Side-chain mutations in a minibinder against a HEAT repeat domain-containing protein

An arginine stands out at the binding site of the target, a HEAT repeat domain-containing protein: the starting 83-residue minibinder surrounds it with both acidic and nonpolar side chains. All structures and binding outcomes here are computed, not measured.

Target sequence: MVNIGEDRELLKELREITKNKEIWNVVINEVAAKLNENHSDDVKAKVLWLLGEMGLNHPLEVEKYVADIASYLHDDCSKLRERSVNALGRIGRADKHLIVPYLDKIMEMRKNNVEFVFIA

Starting binder sequence: MSEEEEAGRLAAVALYDIFTSEPEVRERDLEALRERYRALGLLALADDAIRAIRERSPGGLSVGEVLDIVWNEFERWLEEQEA

The predicted pose of the binder on its target:
Amino acid sequence: MVNIGEDRELLKELREITKNKEIWNVVINEVAAKLNENHSDDVKAKVLWLLGEMGLNHPLEVEKYVADIASYLHDDCSKLRERSVNALGRIGRADKHLIVPYLDKIMEMRKNNVEFVFIA
Amino acid sequence: MSEEEEAGRLAAVALYDIFTSEPEVRERDLEALRERYRALGLLALADDAIRAIRERSPGGLSVGEVLDIVWNEFERWLEEQEA
Repeated sequence: MVNIGEDRELLKELREITKNKEIWNVVINEVAAKLNENHSDDVKAKVLWLLGEMGLNHPLEVEKYVADIASYLHDDCSKLRERSVNALGRIGRADKHLIVPYLDKIMEMRKNNVEFVFIA
Repeated sequence: MSEEEEAGRLAAVALYDIFTSEPEVRERDLEALRERYRALGLLALADDAIRAIRERSPGGLSVGEVLDIVWNEFERWLEEQEA
């Protein structure tokens, strides 16, 4: 059972980290650890998004978490599946070699009944 | 996976990511992607994929639809190279 107050505080903390780019290389491990903790989908979605942003700027520091990010490509939650693809896309633009092993899994999304709508 | 197939899949994922960005960031990043693919000799692929996404994006696109659009452009381009 997810505590709404804890979610709100975690999301606030993540938003503050998002604004403070100069500490990203220091806090990447802390942010990534939240993917393996018992958190709500909303928190995990924000973590995935933030790791993508961090990986675009710090691909070497995110490298060891790419497998954890990619594990969400087949998650039951469509939001987490989309955030995984988004994060891998950002990381791959910084360093393609980090995501090449996952490209087949990513392309499986073409056959997915994903209801998330991309807004142009 | 061939290098051409890899390049097509990388383009699909990159374009999905870029098109979820704010318009000013998107245009900057599209230009950067176009330059990368120009250096690879694949500018026509990148431009066709970008055009196809823009033509079909009114009303919204899912992640799967974007990936499919880009891959179909790659397949068409690849067939033209083999002809």

That arginine, target Arg93, forms salt bridges with binder Asp17 and Asp29. Nearby, binder helices 1 and 4 cover a hydrophobic patch that includes target Leu103, Ile106 and Met107. Each trial mutates the incumbent, the best design so far, and is compared with it.

If L61N is introduced in trial 1, the predicted verdict for binding is impairment. Binder Leu61, in a loop, lies against target Phe118 and shares a backbone hydrogen bond with it. Asparagine keeps neither contact, suggesting that the nonpolar side chain helps hold the backbone in place.

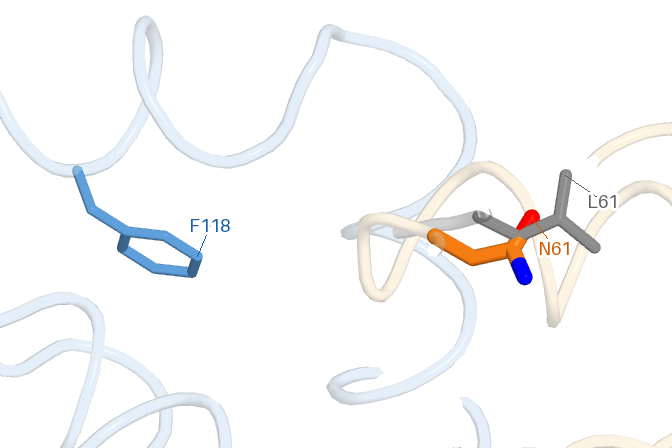
L61N beside target Phe118, with the old side chain gray, the new one orange and target residues blue. Throughout, dashed lines are the polar contacts of just the one model drawn; a bond that most other predictions lack is treated as absent in the text.

In trial 2, the predicted affinity of D29E+S57R comes out behind the incumbent's. In binder helix 2, the longer Glu29 touches target Arg93 but loses the salt bridge, while Arg57 in helix 3 settles against target Ala120. Binder Ala14 and Ile18 also leave that arginine, so disturbance around it may explain the loss.

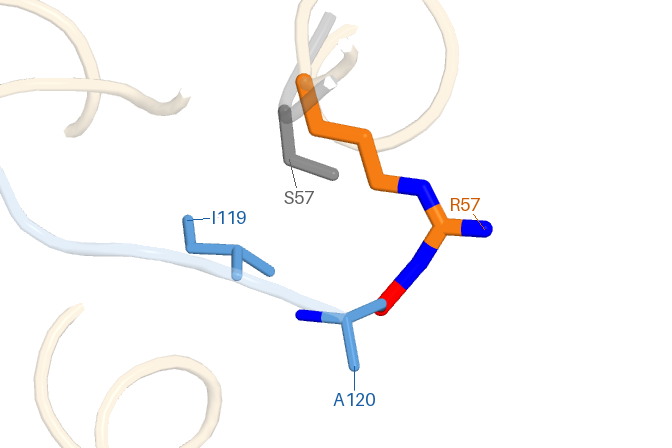
S57R with target Ile119 and Ala120.

The computed binding call for S62G, trial 3, is essentially no change. Binder loop residue 62 only grazes target Val114 and Phe116 as either serine or glycine. The salt bridge from binder Glu6 to target Lys96 disappears without evident net cost, and the incumbent stays.

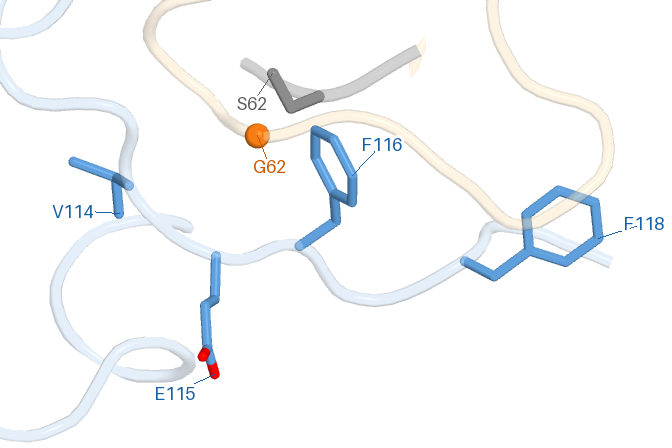
S62G with target Val114, Glu115, Phe116 and Phe118.

With E6I+R36A in trial 4, the predicted verdict is a large impairment. In binder helix 1, Ile6 still touches target Val100 but cannot pair with target Lys96. In helix 2, Ala36 gives up a marginal contact with target Arg93. Either mutation could be responsible.

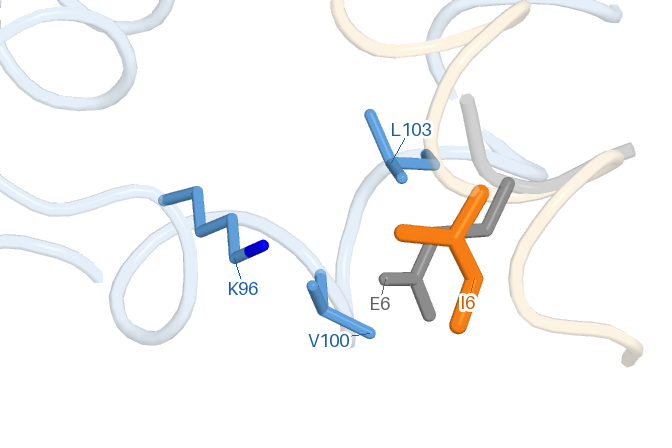
E6I with target Lys96, Val100 and Leu103.

In trial 5, the modelled affinity of D68S comes out ahead, and the mutation is carried forward. Asp68 in binder helix 4 rests against target Arg110, whereas serine hardly reaches it, and binder Trp71 also loses contact with that arginine. These contacts do not explain the gain.

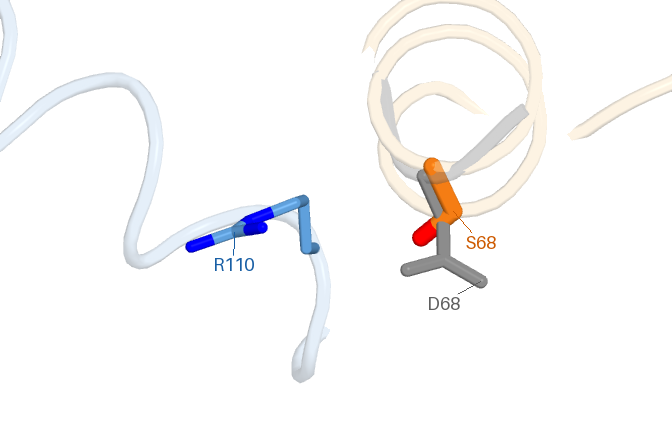
D68S with target Arg110.

The computed call for D29Q+V63K, trial 6, is a large loss. No reliable pose emerges, so the new contacts are unknown. Binder Gln29 lacks the charge that paired with target Arg93, and Lys63 in helix 4 puts a charge where valine met target Val85. Both are plausible liabilities.

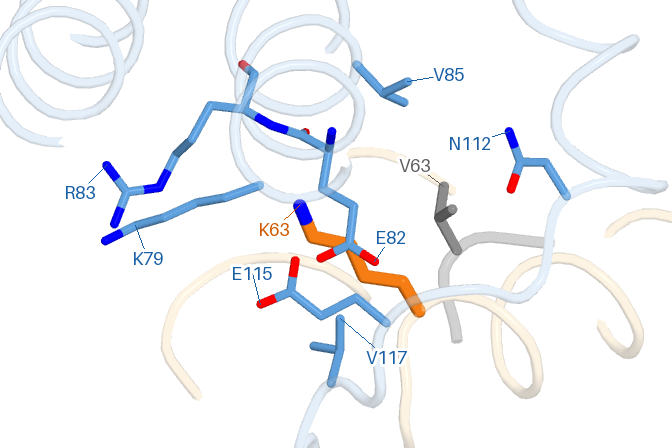
V63K, overlaid on the earlier design's pose, near target Glu82, Val85 and Val117.

If Y16F+S57P is introduced in trial 7, binding is predicted to suffer greatly. Without its hydroxyl, binder residue 16 in helix 1 keeps target Val85 but trades target Asn86 for Glu82. Binder Pro57 loses serine's contact with target Ile119 and may distort helix 3, since proline lacks a backbone amide hydrogen.

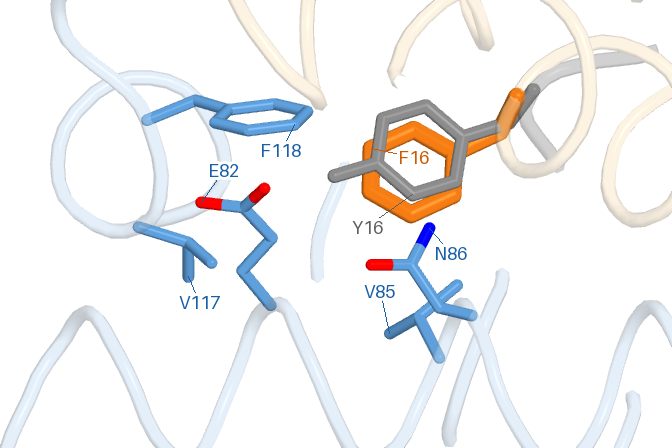
Y16F with target Glu82, Val85 and Asn86.

In trial 8, R9K+A14I comes out ahead in predicted affinity, and both helix 1 mutations join the incumbent. Binder Lys9 preserves arginine's contacts with target Leu103 and Met107 and its salt bridge to Asp104. Binder Ile14, like alanine, touches target Arg93 but offers more nonpolar surface. Binder Arg36 gains a hydrogen bond to that arginine's backbone, and binder Trp71 regains target Arg110. A snugger fit around target Arg93 may contribute, although neither mutation is tested alone.

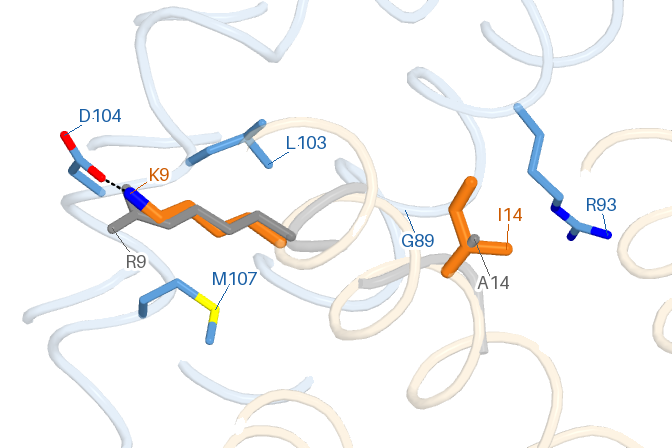
R9K+A14I with target Arg93, Leu103, Asp104 and Met107.

The modelled binding call for A32E+S57R, trial 9, is a loss. Binder residue 32 in helix 2 has no lasting target contact before or after, and Arg57 drops serine's faint contact with target Ala120. The binder gains contacts with target Phe118 elsewhere, leaving the decline unexplained.

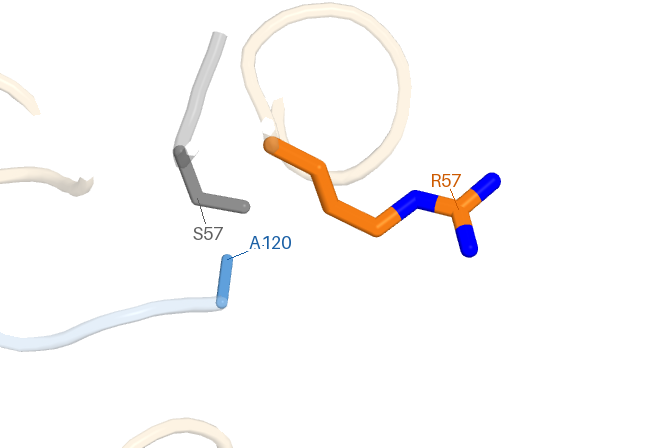
S57R with target Ala120.

With D17P+G64K in trial 10, the predicted verdict is severe impairment, and the binder cannot be placed with confidence. Proline in helix 1 cannot reproduce Asp17's hydrogen bond to target Asn86 or its salt bridges to target Arg90 and Arg93. Binder Lys64 may also crowd the spot where glycine in helix 4 skims target Met109 and Arg110.

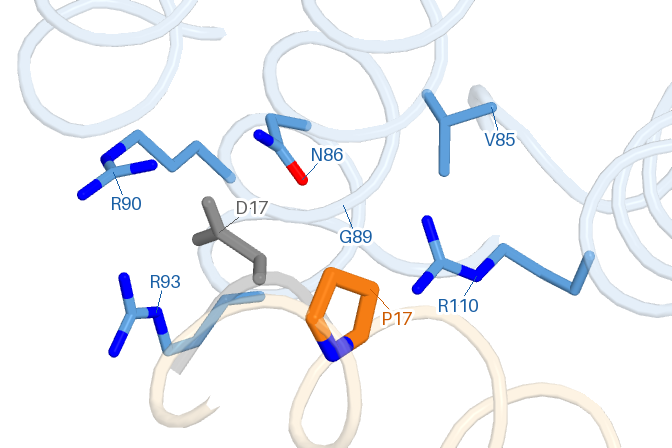
D17P with target Asn86, Arg90 and Arg93.

In trial 11, the computed affinity of F19Y+S62E falls far behind. Tyr19 in binder helix 1 loses phenylalanine's light contacts with target Phe118 and Ile119. Binder residue 62 leaves target Phe116 for a salt bridge with target Arg81, and the pose shifts. The new ion pair may come at the expense of the overall fit.

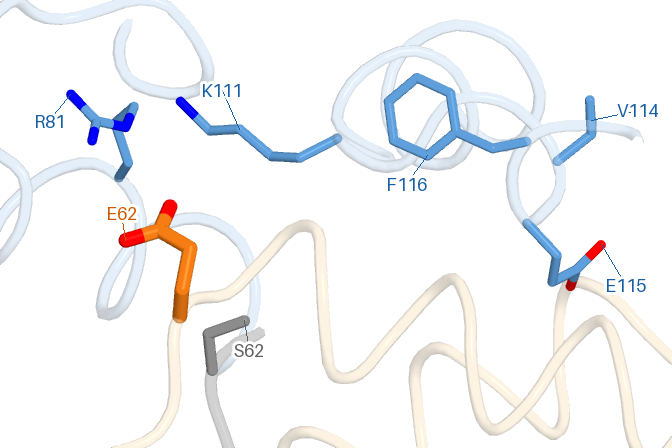
S62E with target Arg81, Glu115 and Phe116.

The predicted call for K9E+L61Q, trial 12, is a large loss. Binder Glu9 retains the nonpolar contacts, but faces target Asp104 with a like charge in place of a salt bridge. Binder Gln61 loses leucine's slight contacts with target residues 116 to 118, and the binder moves. Charge repulsion and, as with L61N, a polar residue at binder position 61 may both contribute.

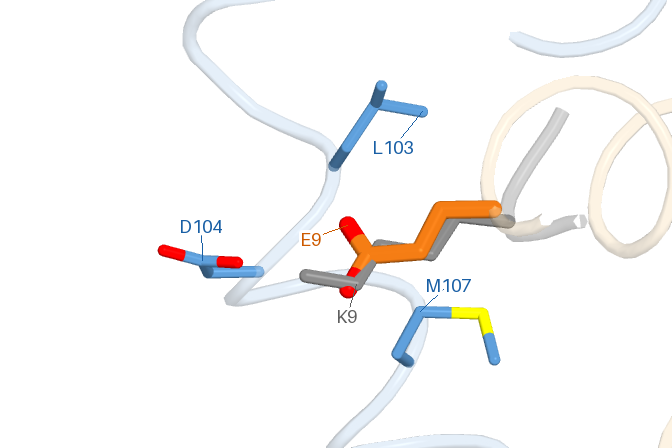
K9E with target Leu103, Asp104 and Met107.

If L10I is introduced in trial 13, the expected result is a large impairment of binding. This helix 1 residue keeps target Lys96 but exchanges target Ile99 for Leu103. The salt bridges from binder Glu6 to target Lys96 and binder Asp17 to target Arg93 also break. Branching closer to the backbone probably changes how the helix sits, even though side-chain size is conserved.

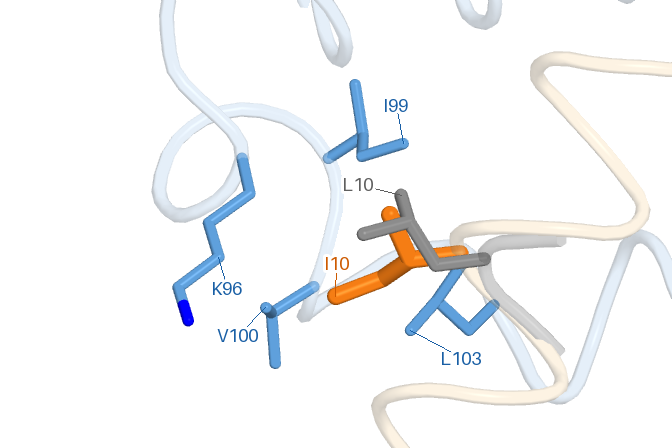
L10I with target Lys96, Ile99, Val100 and Leu103.

In trial 14, I18Q+R36Y comes out far behind in modelled affinity. Gln18 in binder helix 1 loses a glancing contact with target Arg93. Binder Tyr36 merely brushes that residue, whereas Arg36 donated a hydrogen bond to its backbone. The missing bond is a plausible cause, though not an isolated one.

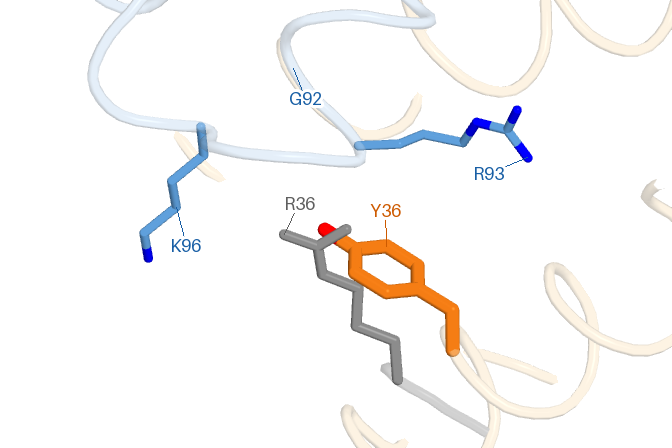
R36Y with target Gly92, Arg93 and Lys96.

The computed binding call for R56E+E65L, trial 15, is a gain, and both mutations are kept. Binder residue 56 in helix 3 has no persistent target contact in either form, and residue 65 in helix 4 goes from none to grazing target Asn113. Elsewhere, binder Ser21 gains a hydrogen bond to target Arg90, and binder Val63 meets target Glu82. The benefit therefore appears indirect.

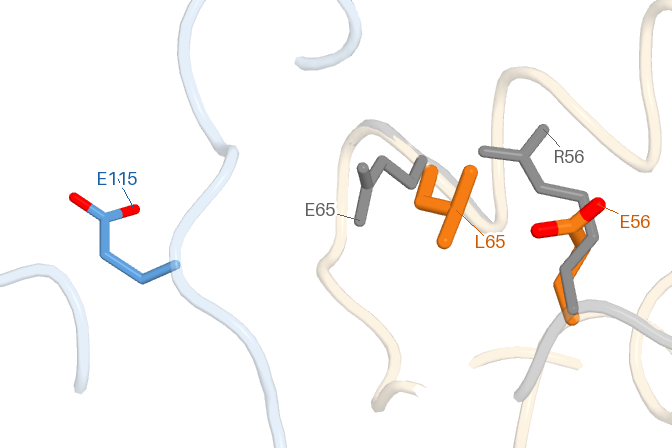
R56E+E65L with target Glu115.

With D17N+R36L in trial 16, the predicted verdict is impairment. Binder Asn17 hydrogen-bonds to target Asn86 and Arg93 but, being neutral, forfeits aspartate's salt bridges. Binder Leu36 loses the bond to the target Arg93 backbone. Asparagine's similar shape may explain why this pair does less harm than the one containing D17P.

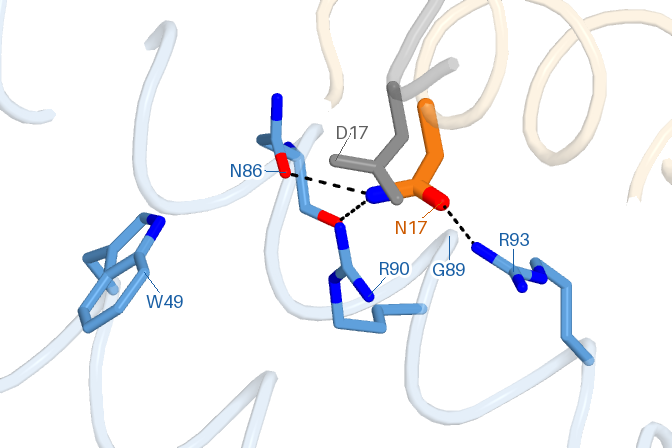
D17N with target Asn86, Gly89, Arg90 and Arg93.

In trial 17, the predicted affinity of I14Y comes out about even, and the incumbent stays. Binder Tyr14 keeps target Arg93, reaches target Gly89 and Gly92, and hydrogen-bonds to the latter's backbone. Binder Ser21 meanwhile loses its bond to target Arg90, which may offset the added contacts.

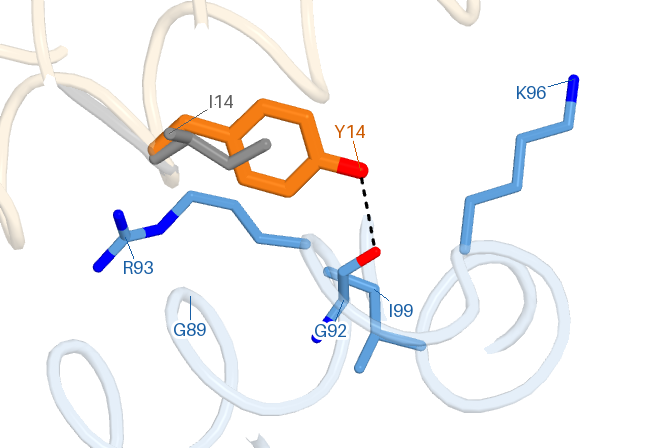
I14Y with target Gly89, Gly92 and Arg93.

The modelled call for S21V+S57Y, trial 18, is a large loss. In a binder loop, Val21 lacks the hydroxyl that bonded to target Arg90, and binder Tyr16 separates from target Asn86. Binder Tyr57 meets target Ile119 more fully than serine does, apparently without compensating.

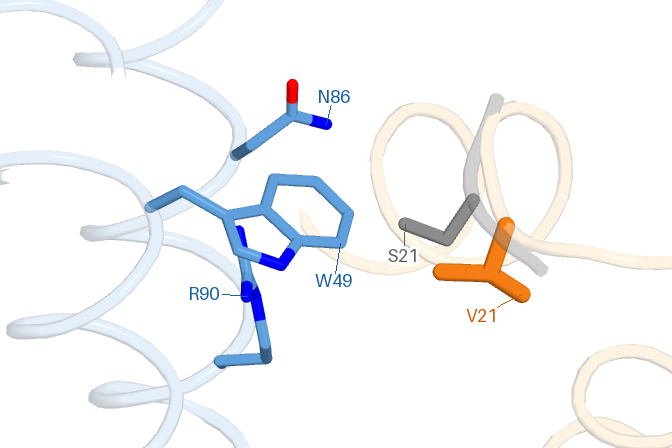
S21V with target Trp49, Asn86 and Arg90.

The best design is that of trial 15, carrying R9K+A14I+R56E+E65L+D68S. It is predicted to bind far better than the starting design, and its interface is modelled with confidence.

Final binder sequence: MSEEEEAGKLAAVILYDIFTSEPEVRERDLEALRERYRALGLLALADDAIRAIREESPGGLSVGLVLSIVWNEFERWLEEQEA

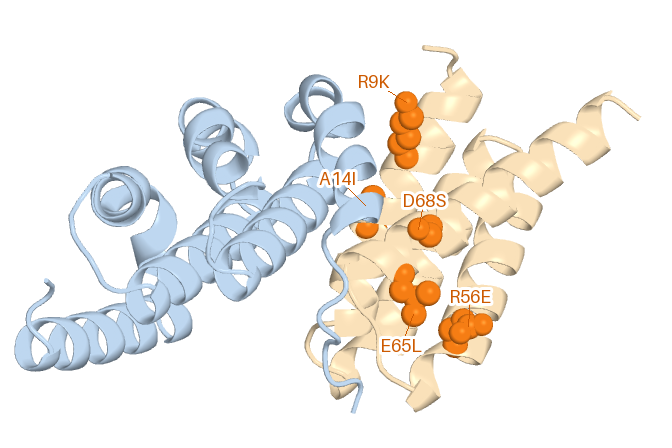
The final complex, with the target pale blue, the binder pale orange and side chains that differ from the start as orange spheres.

The predictions favor a binder that meets target Asn86, Arg90 and Arg93 with aspartates at positions 17 and 29, small hydroxyl side chains at 20 and 21, and arginine at 36. Binder position 14 accepts isoleucine or tyrosine. Along the hydrophobic patch, they favor leucine at binder position 10 and a long, positive side chain at 9 to reach target Asp104. Binder Val13, Leu67 and Trp71 also cover this patch, although they are untested, while binder Tyr16, Leu61 and Val63 extend the interface toward target Val85 and the target's terminal loop.

Isoleucine at binder position 10 and asparagine at 61 are disfavored on their own. Paired mutations argue, less directly, against helix prolines, acids at 9 or 62, lysine at 63 or 64, and replacing Asp17, Ser21, Asp29, Arg36 or Ser57 in the binder. Overall, the predictions favor preserving the polar network around the target's arginines over simply adding contacts.